Nanobody designs against autoinducer 2-degrading protein from Hyphomicrobiales

Target: MFVQFVTINVKPGFADQFEKAFRINFEGTRKEPGNLRFDVLRSQDEPNRYTIYEVFRDEDAFQAHKQSEHYAECVRLIDPIIVLPRPKQYFDAVMIDLAGTEN

Starting nanobody (the binder), numbered sequentially along its chain: EVQLVESGGGLVQTGGSLRLSCTASGSISSFFMIGWYRQVPGTQYELVAGIFGDGIIVYEDSVKGRFTISRDNAKNTLYLQMNSLKPEDTGMYYCAGIAEGATSLSWGQGTQVTVSS

Predicted complex (target, then binder):
Amino acid sequence: MFVQFVTINVKPGFADQFEKAFRINFEGTRKEPGNLRFDVLRSQDEPNRYTIYEVFRDEDAFQAHKQSEHYAECVRLIDPIIVLPRPKQYFDAVMIDLAGTEN
Amino acid sequence: EVQLVESGGGLVQTGGSLRLSCTASGSISSFFMIGWYRQVPGTQYELVAGIFGDGIIVYEDSVKGRFTISRDNAKNTLYLQMNSLKPEDTGMYYCAGIAEGATSLSWGQGTQVTVSS
């Protein structure tokens, strides 16, 4: 499994625009055969800070995600309204519950 | 689906001005976001300026204070007024937007802006 947390800081006043734009990536990513989890979280303490919890089958599945149209479109929309950098943390999967993500 | 057609590019000297226009075949007020992207040779596309559906405007830092984006909803036209042009502003400029509920941007064909020293 490939497991990543990404922190995204959105410029003040642009949270609604960020969420709308990021929905493109969210909806597209849910359709990827290699995506196991893709959660978009907003900090309660810092309302312009988002954390993306991502789980892919492997590194190849993650690279396919980064090559996707929905990824590219999302980046084009959010780049002007976010504060760089986007910190990333990588994890080994010890225990991941996927039962709640079944349709 | 919505056609976007740019005009107003050309050759101008450093310090000069140009005004770009983008005419849409449909209502531009229905876009979640519409704006101007540019591609400088050897680089990725970057948003120069954009207008969100609620009227909020965003500018790339390097053009703030020099460029002004505006729209005329009655004419379905987007404008970019470019003042104090620099050689670094040379590139292909694209009108692009995304309608509410769509999954990809619609792109115009581009208009060349060349700023000579």
């Amino acid at each position: 499994m490939f497991v990543q947390f990404v922190t995204i800081n959105v410029k003040p006043g642009f949270a609604d625009q960020f969420e709308k734009a990021f929905r493109i990536n969210f909806e597209g990513t849910r359709k990827e055969p290699g995506n196991l989890r893709f959660d978009v979280l907003r900090s309660q303490d810092e309302p312009n800070r988002y954390t993306i919890y991502e789980v892919f089958r492997d590194e190849d599945a993650f690279q396919a995600h980064k090559q996707s149209e929905h990824y590219a479109e999302c980046v084009r929309l959010i780049d002007p309204i976010i504060v760089l950098p986007r910190p990333k943390q990588y994890f080994d999967a010890v225990m991941i519950d996927l039962a709640g993500t079944e349709n | 689906e919505v056609q976007l057609v740019e005009s107003g590019g050309g050759l101008v000297q450093t310090g000069g001005s140009l005004r770009l226009s983008c005419t849409a075949s449909g209502s531009i007020s229905s876009f979640f976001m519409i704006g101007w992207y540019r591609q400088v040779p050897g680089t990725q596309y970057e948003l120069v300026a954009g207008i969100f559906g609620d009227g909020i405007i965003v500018y790339e830092d390097s053009v703030k204070g020099r460029f002004t984006i505006s729209r005329d909803n009655a004419k379905n036209t987007l404008y970019l007024q470019m003042n104090s042009l620099k050689p670094e502003d040379t590139g292909m400029y694209y009108c692009a937007g995304i309608a509410e509920g769509a999954t990809s941007l619609s792109w115009g064909q581009g208009t060349q802006v060349t700023v000579s020293s």

Every structure and binding outcome here came from computation, and none from experiment.

1. Binder leucine 105, in CDR3, was swapped to tyrosine. The leucine had rested against target Glu73 and Arg76, with a backbone hydrogen bond to Glu73. Should this swap be made, the prediction ran, recognition of the target would deteriorate. The mutant had no reliable pose, so the cause was uncertain, though the site may have been a poor place for a polar hydroxyl.

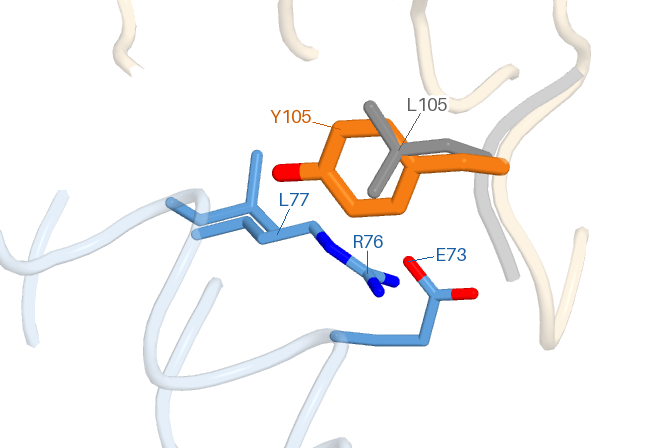
Leucine 105 to tyrosine, laid onto the earlier pose near target Glu73, Arg76 and Leu77, with the old side chain gray, the new one orange and target residues blue. The close-ups each come from a single predicted structure, whose polar contacts are dashed; the text counts only contacts that most of the models share.

2. Binder phenylalanine 32 in CDR1, which lay across target Gln17, Lys20 and Ala21, went to glutamate. The predicted consequence was weakened binding. No trustworthy complex emerged. Despite the nearby target lysine, a carboxylate was probably a poor substitute for a nonpolar group covering this helix.

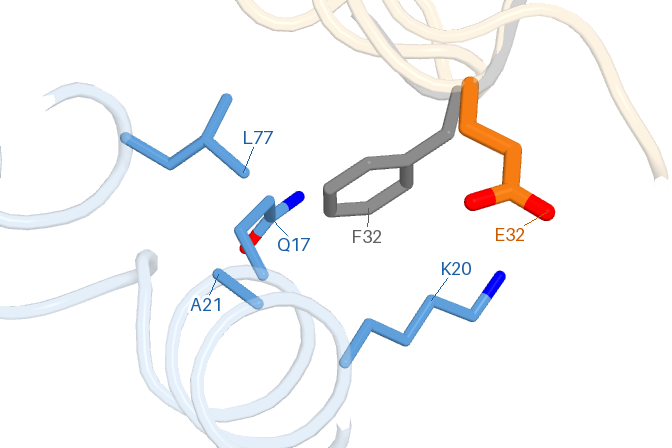
Phenylalanine 32 to glutamate, overlaid on the earlier pose beside target Gln17, Lys20, Ala21 and Leu77.

3. Binder isoleucine 56 in CDR2, which touched Phe14 in a target loop, went to lysine. With lysine installed, the nanobody was predicted to be a far superior binder, and it became the running best. Lys56 kept the contact, and binder Phe52 now reached Phe14 too. A slim, flexible chain may have let CDR2 settle more closely around the ring while leaving the charge in water.

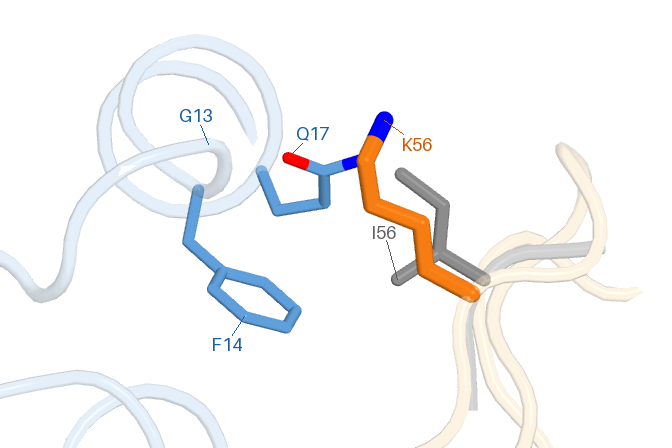
Isoleucine 56 to lysine, with target Gly13, Phe14 and Gln17.

4. Binder serine 104 went to arginine and leucine 105 to phenylalanine. The serine had touched target Glu73, while the leucine lay against target Arg76 and hydrogen-bonded to Glu73 through its backbone. When the pair was introduced into the running best, predicted binding improved, and both swaps were carried forward. Arg104 formed a salt bridge with target Glu69. Phe105 kept the leucine's contacts and added target Leu77, which binder Phe32 also reached, although binder Tyr37 lost its hydrogen bond to the Arg76 backbone. Charge pairing and fuller nonpolar packing were both plausible reasons, and this mutant could not separate them.

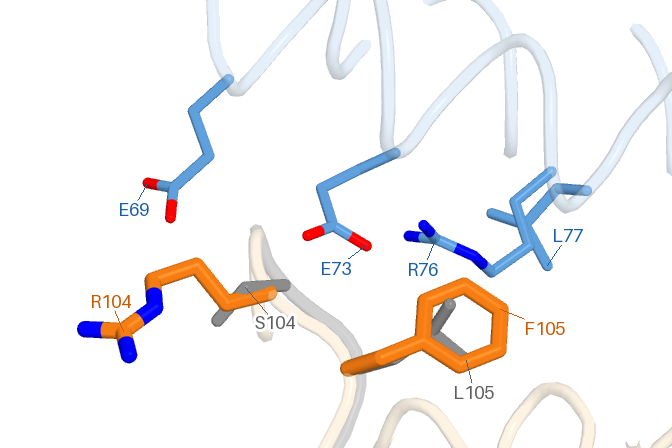
Serine 104 to arginine and leucine 105 to phenylalanine, with target Glu69, Glu73, Arg76 and Leu77.

5. Binder isoleucine 57 in CDR2, which had no consistent contact with the target, went to lysine. For the complex, this was computed to be a roughly affinity-neutral change, and it was not kept. Lys57 only grazed target Phe14, presumably too lightly to matter.

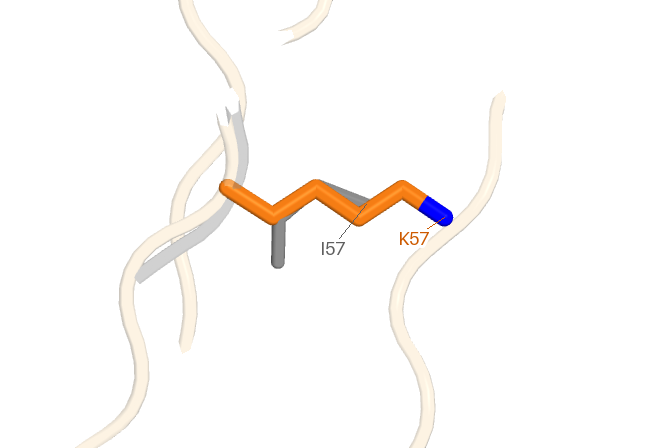
Isoleucine 57 to lysine, with no target residue near enough to draw.

6. Binder serine 30 in CDR1 went to asparagine, together with isoleucine 57 to lysine. Neither old residue had a lasting hold on the target. Set against the running best, the mutant was expected to bind about the same, and neither swap was retained. Asn30 stayed clear and Lys57 again brushed target Phe14, suggesting that both positions lay outside the working interface.

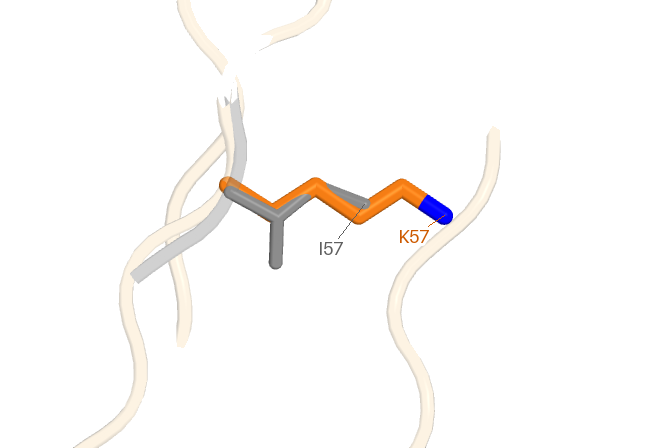
The isoleucine 57 to lysine swap of this pair, with no target residue within drawing range.

7. Binder phenylalanine 105 went to lysine. Its ring had covered target Arg76 and Leu77, and its backbone had bonded to target Glu73. Should lysine take its place, modelling indicated, recognition would deteriorate sharply. No pose could be assigned with confidence. A positive charge beside Arg76, together with the loss of nonpolar cover for Leu77, was a likely cause.

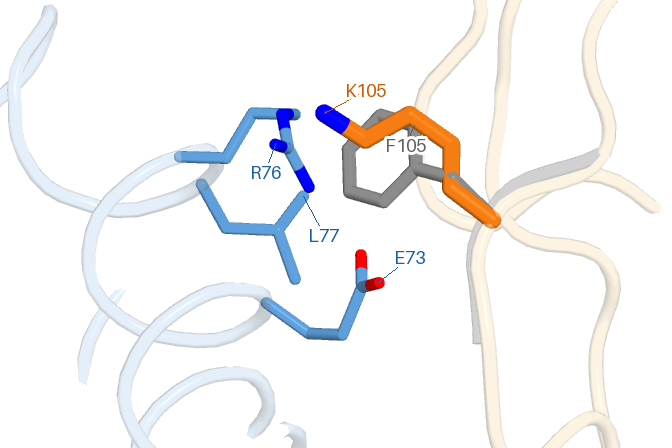
Phenylalanine 105 to lysine, placed on the earlier pose near target Glu73, Arg76 and Leu77.

8. Binder arginine 104, which lay against target Glu69 and formed a salt bridge with it, went to lysine. The computed consequence was essentially preserved binding, and arginine stayed. Lys104 made the same contacts, so either long, basic side chain appeared to serve.

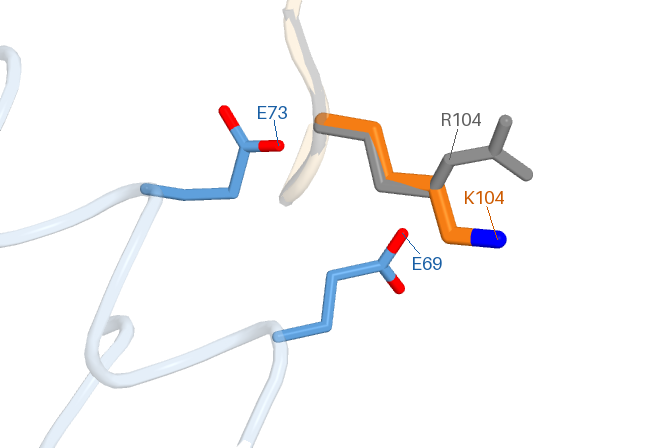
Arginine 104 to lysine, with target Glu69 and Glu73.

9. Binder lysine 56, which in the running best nestled against target Gly13 and Phe14, went to arginine. With arginine installed, the nanobody was modelled as a far inferior binder, without a dependable pose. Positive charge alone evidently did not account for lysine's advantage. The broad guanidinium group may have fitted poorly against this loop.

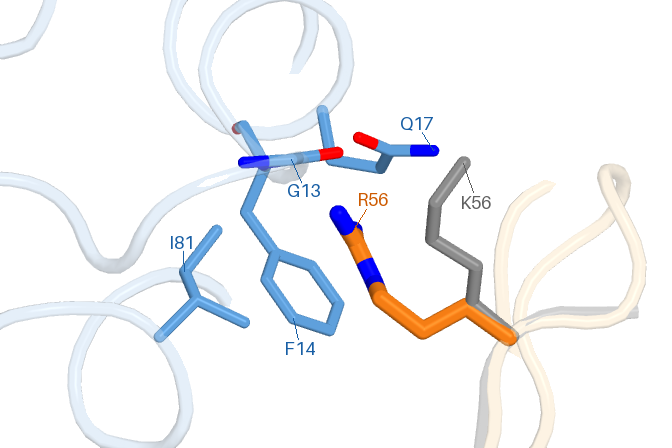
Lysine 56 to arginine, superimposed on the earlier pose with target Gly13, Phe14, Gln17 and Ile81.

10. Binder threonine 103 in CDR3, in marginal contact with target Ile24 and Glu73, went to valine. When this was introduced into the running best, predicted binding held about steady, and the swap was dropped. Val103 skimmed the same residues. The two side chains are similar in shape, so the hydroxyl seemed to contribute little.

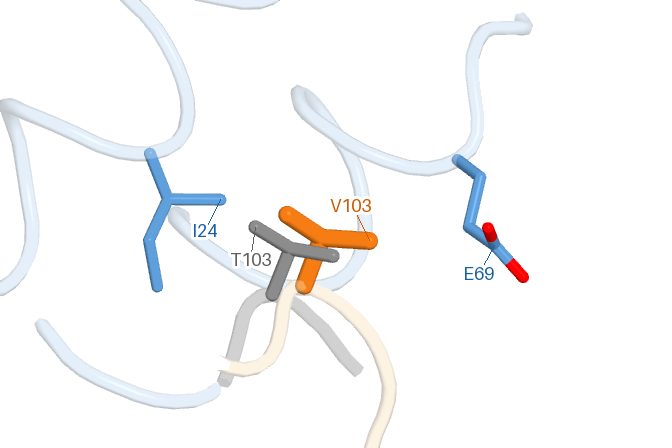
Threonine 103 to valine, with target Ile24 and Glu69.

11. Binder alanine 102 went to valine and threonine 103 to serine. Both CDR3 residues had grazed target Ile24, and the threonine also target Glu73. For the complex, the pair was predicted to be an affinity-reducing change. The same faint contacts remained and did not explain the loss, which could not be assigned to either swap.

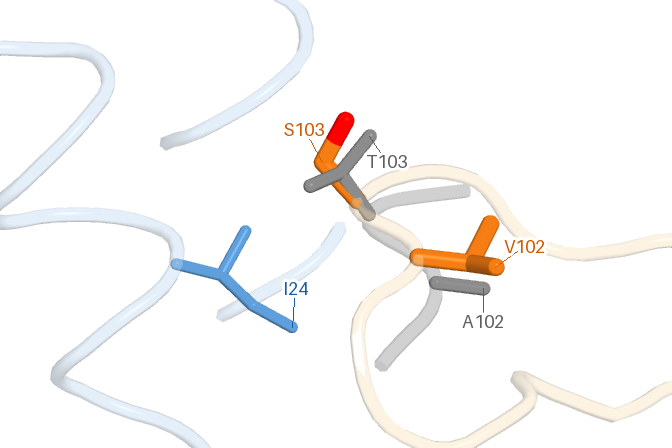
Alanine 102 to valine and threonine 103 to serine, with target Ile24.

12. Binder isoleucine 98 in CDR3, which pressed on target Leu77, went to leucine. Compared with the running best, the mutant was computed to bind more weakly. Leu98 left Leu77 for target Ile24, and binder Tyr37 regained its hydrogen bond to the backbone of target Arg76. Moving the branch one carbon outward apparently spoiled a fit that these new contacts could not replace.

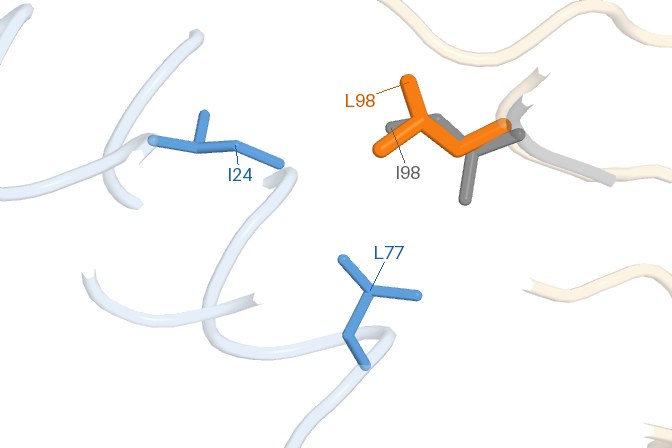
Isoleucine 98 to leucine, with target Ile24 and Leu77.

13. Binder lysine 56 went to histidine and alanine 102 to valine. The lysine had lain against target Gly13 and Phe14, and the alanine had just reached target Ile24. Should both swaps be made, recognition was expected to deteriorate. His56 held Phe14 but lost Gly13, while Val102 still only brushed Ile24. The shorter ring may have followed the target loop less well, but Val102 had also been in mutant 11 and could have shared the blame.

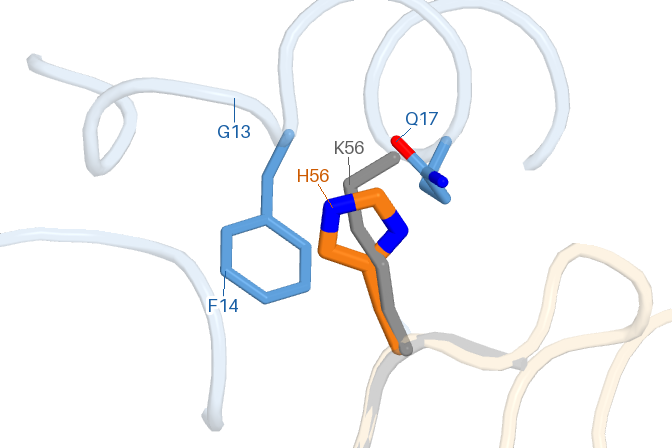
The lysine 56 to histidine swap of this pair, with target Gly13, Phe14 and Gln17.

14. Binder arginine 104 went to glutamate and phenylalanine 105 to isoleucine. The arginine had paired with target Glu69, and the phenylalanine had covered target Arg76 and Leu77 while bonding to Glu73. The predicted consequence was greatly weakened binding. Glu104 lost Glu69 and scarcely met Glu73. Ile105 kept the backbone bond and lay against Glu73 and Leu77 but left Arg76, and binder Phe32 lost Leu77. Repulsion from the two target glutamates and thinner packing may both have contributed.

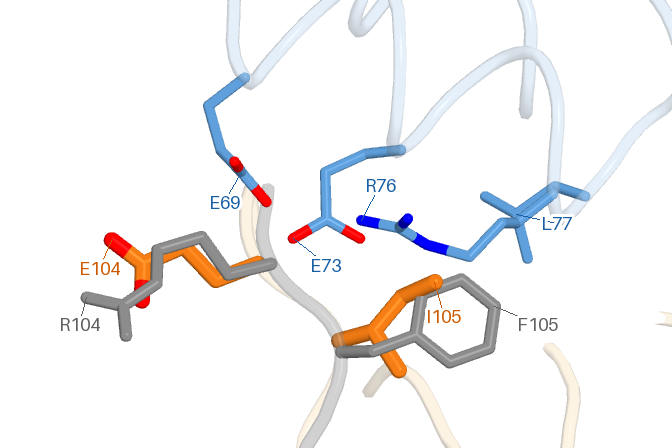
Arginine 104 to glutamate and phenylalanine 105 to isoleucine, with target Glu69, Glu73, Arg76 and Leu77.

15. Binder isoleucine 98 and arginine 104, the partners of target Leu77 and Glu69 respectively, both went to leucine. With the two installed, the nanobody was predicted to be a much poorer binder. Leu98 made only glancing contact with target Ile24 and Leu77, Leu104 lay against target Glu69 and Glu73 with no salt bridge, and the binder's Tyr37 hydrogen bond returned. The loss exceeded that of Leu98 alone, suggesting that a nonpolar side chain suited this acidic patch poorly.

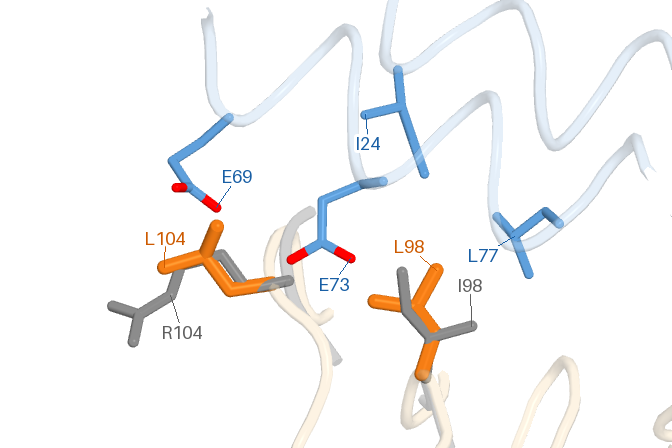
Isoleucine 98 to leucine and arginine 104 to leucine, with target Ile24, Glu69, Glu73 and Leu77.

16. Binder phenylalanine 32 went to methionine and arginine 104 to lysine. The phenylalanine had spanned target Gln17, Lys20, Ala21 and Leu77, and the arginine had bridged to target Glu69. When both swaps entered the running best, modelled binding held roughly steady, and neither was kept. Met32 touched only Lys20, and Lys104 lay against target Glu69 and Glu73 without a salt bridge. The reduced contacts did not explain the even result, but they implied that neither the ring nor a fixed salt bridge was essential.

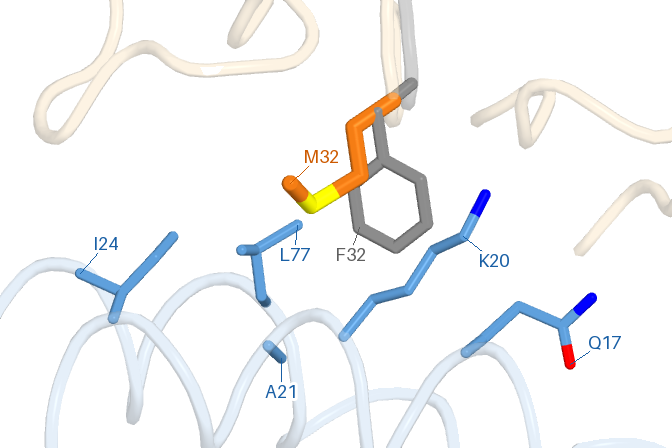
The phenylalanine 32 to methionine swap of this pair, with target Gln17, Lys20, Ala21, Ile24 and Leu77.

17. Binder isoleucine 98, seated on target Leu77, went to threonine. For the complex, this was computed to be a strongly affinity-reducing change, and it gave no convincing pose. Threonine kept the branch near the backbone but was smaller and polar. Taken with the leucine result, this suggested that the site needed both isoleucine's shape and its nonpolar bulk.

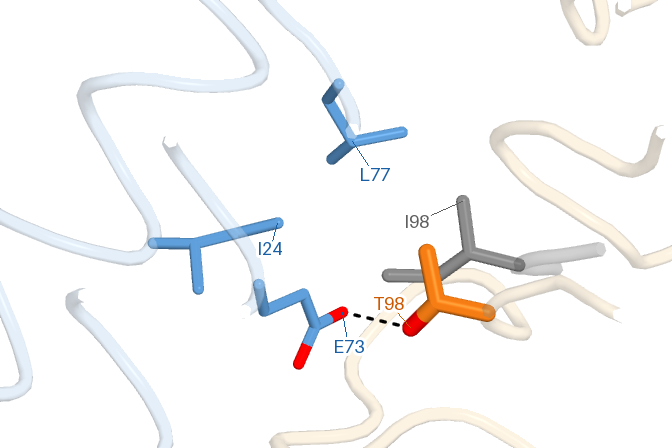
Isoleucine 98 to threonine, with target Ile24, Glu73 and Leu77.

18. Binder glutamate 100 in CDR3, which formed a salt bridge with target Lys20, went to proline. Relative to the running best, the mutant was predicted to bind far more weakly, and its placement was uncertain. Proline removed the charge and also constrained the backbone, and either effect could have been responsible.

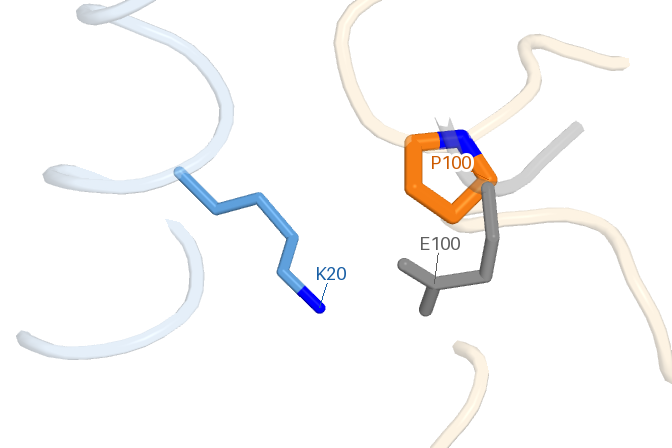
Glutamate 100 to proline, set onto the earlier pose beside target Lys20.

19. Binder phenylalanine 105, lying on target Arg76 and Leu77 and backbone-bonded to Glu73, went to isoleucine on its own. Should this swap be made, the prediction was that recognition would deteriorate. Ile105 touched all three residues but lost the backbone bond. Binder Phe32 and Met33 slipped off Leu77, and binder Arg104 no longer lay against target Glu69, although the Tyr37 hydrogen bond reappeared. The ring therefore seemed to help seat its neighbours. The loss was smaller than in mutant 14, implying that Glu104 had added a penalty there.

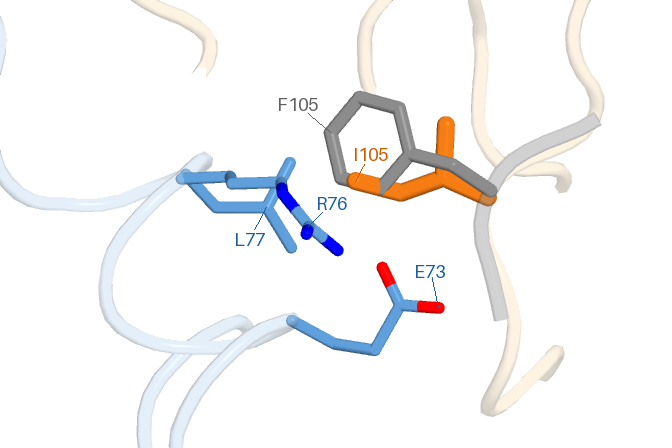
Phenylalanine 105 to isoleucine, with target Glu73, Arg76 and Leu77.

The best design overall was mutant 4, carrying isoleucine 56 to lysine, serine 104 to arginine and leucine 105 to phenylalanine. It had a confidently modelled interface and was predicted to bind far better than the starting nanobody.

Its sequence: EVQLVESGGGLVQTGGSLRLSCTASGSISSFFMIGWYRQVPGTQYELVAGIFGDGKIVYEDSVKGRFTISRDNAKNTLYLQMNSLKPEDTGMYYCAGIAEGATRFSWGQGTQVTVSS

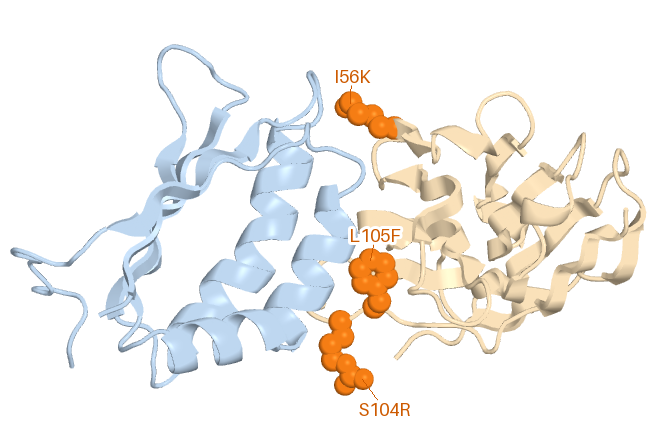
The whole final complex, with the target pale blue, the binder pale orange and the side chains that differ from the start as orange spheres.

The predictions favored close nonpolar packing around target Leu77, supplied by binder Phe32, Met33, Ile98 and Phe105. Position 98 did best with isoleucine rather than leucine or threonine. Position 105 did best with phenylalanine, which also covered target Arg76, while tyrosine, lysine and isoleucine each lowered predicted binding. Position 32 accepted methionine, tested alongside Lys104, but not glutamate.

Around that core, the predictions favored arginine or lysine at binder position 104, facing target Glu69 and Glu73, and disfavored glutamate or leucine there. They favored keeping binder Glu100 opposite target Lys20 and avoiding proline. Against target Gly13 and Phe14, they favored lysine specifically at binder position 56, the largest single gain, with arginine no substitute.

Binder Leu47, Phe52 and Val58 covered the target's Phe14, Pro80 and Ile81, binder Asp54 hydrogen-bonded to target Gln17, and binder Tyr37 and Trp107 lay against target Arg76, but none of these was varied. The swaps tried at binder positions 30, 57, 102 and 103 brought no gain. Nor did the predictions favor recovering Tyr37's hydrogen bond at the expense of packing on Leu77, since it returned only in mutants expected to bind more weakly.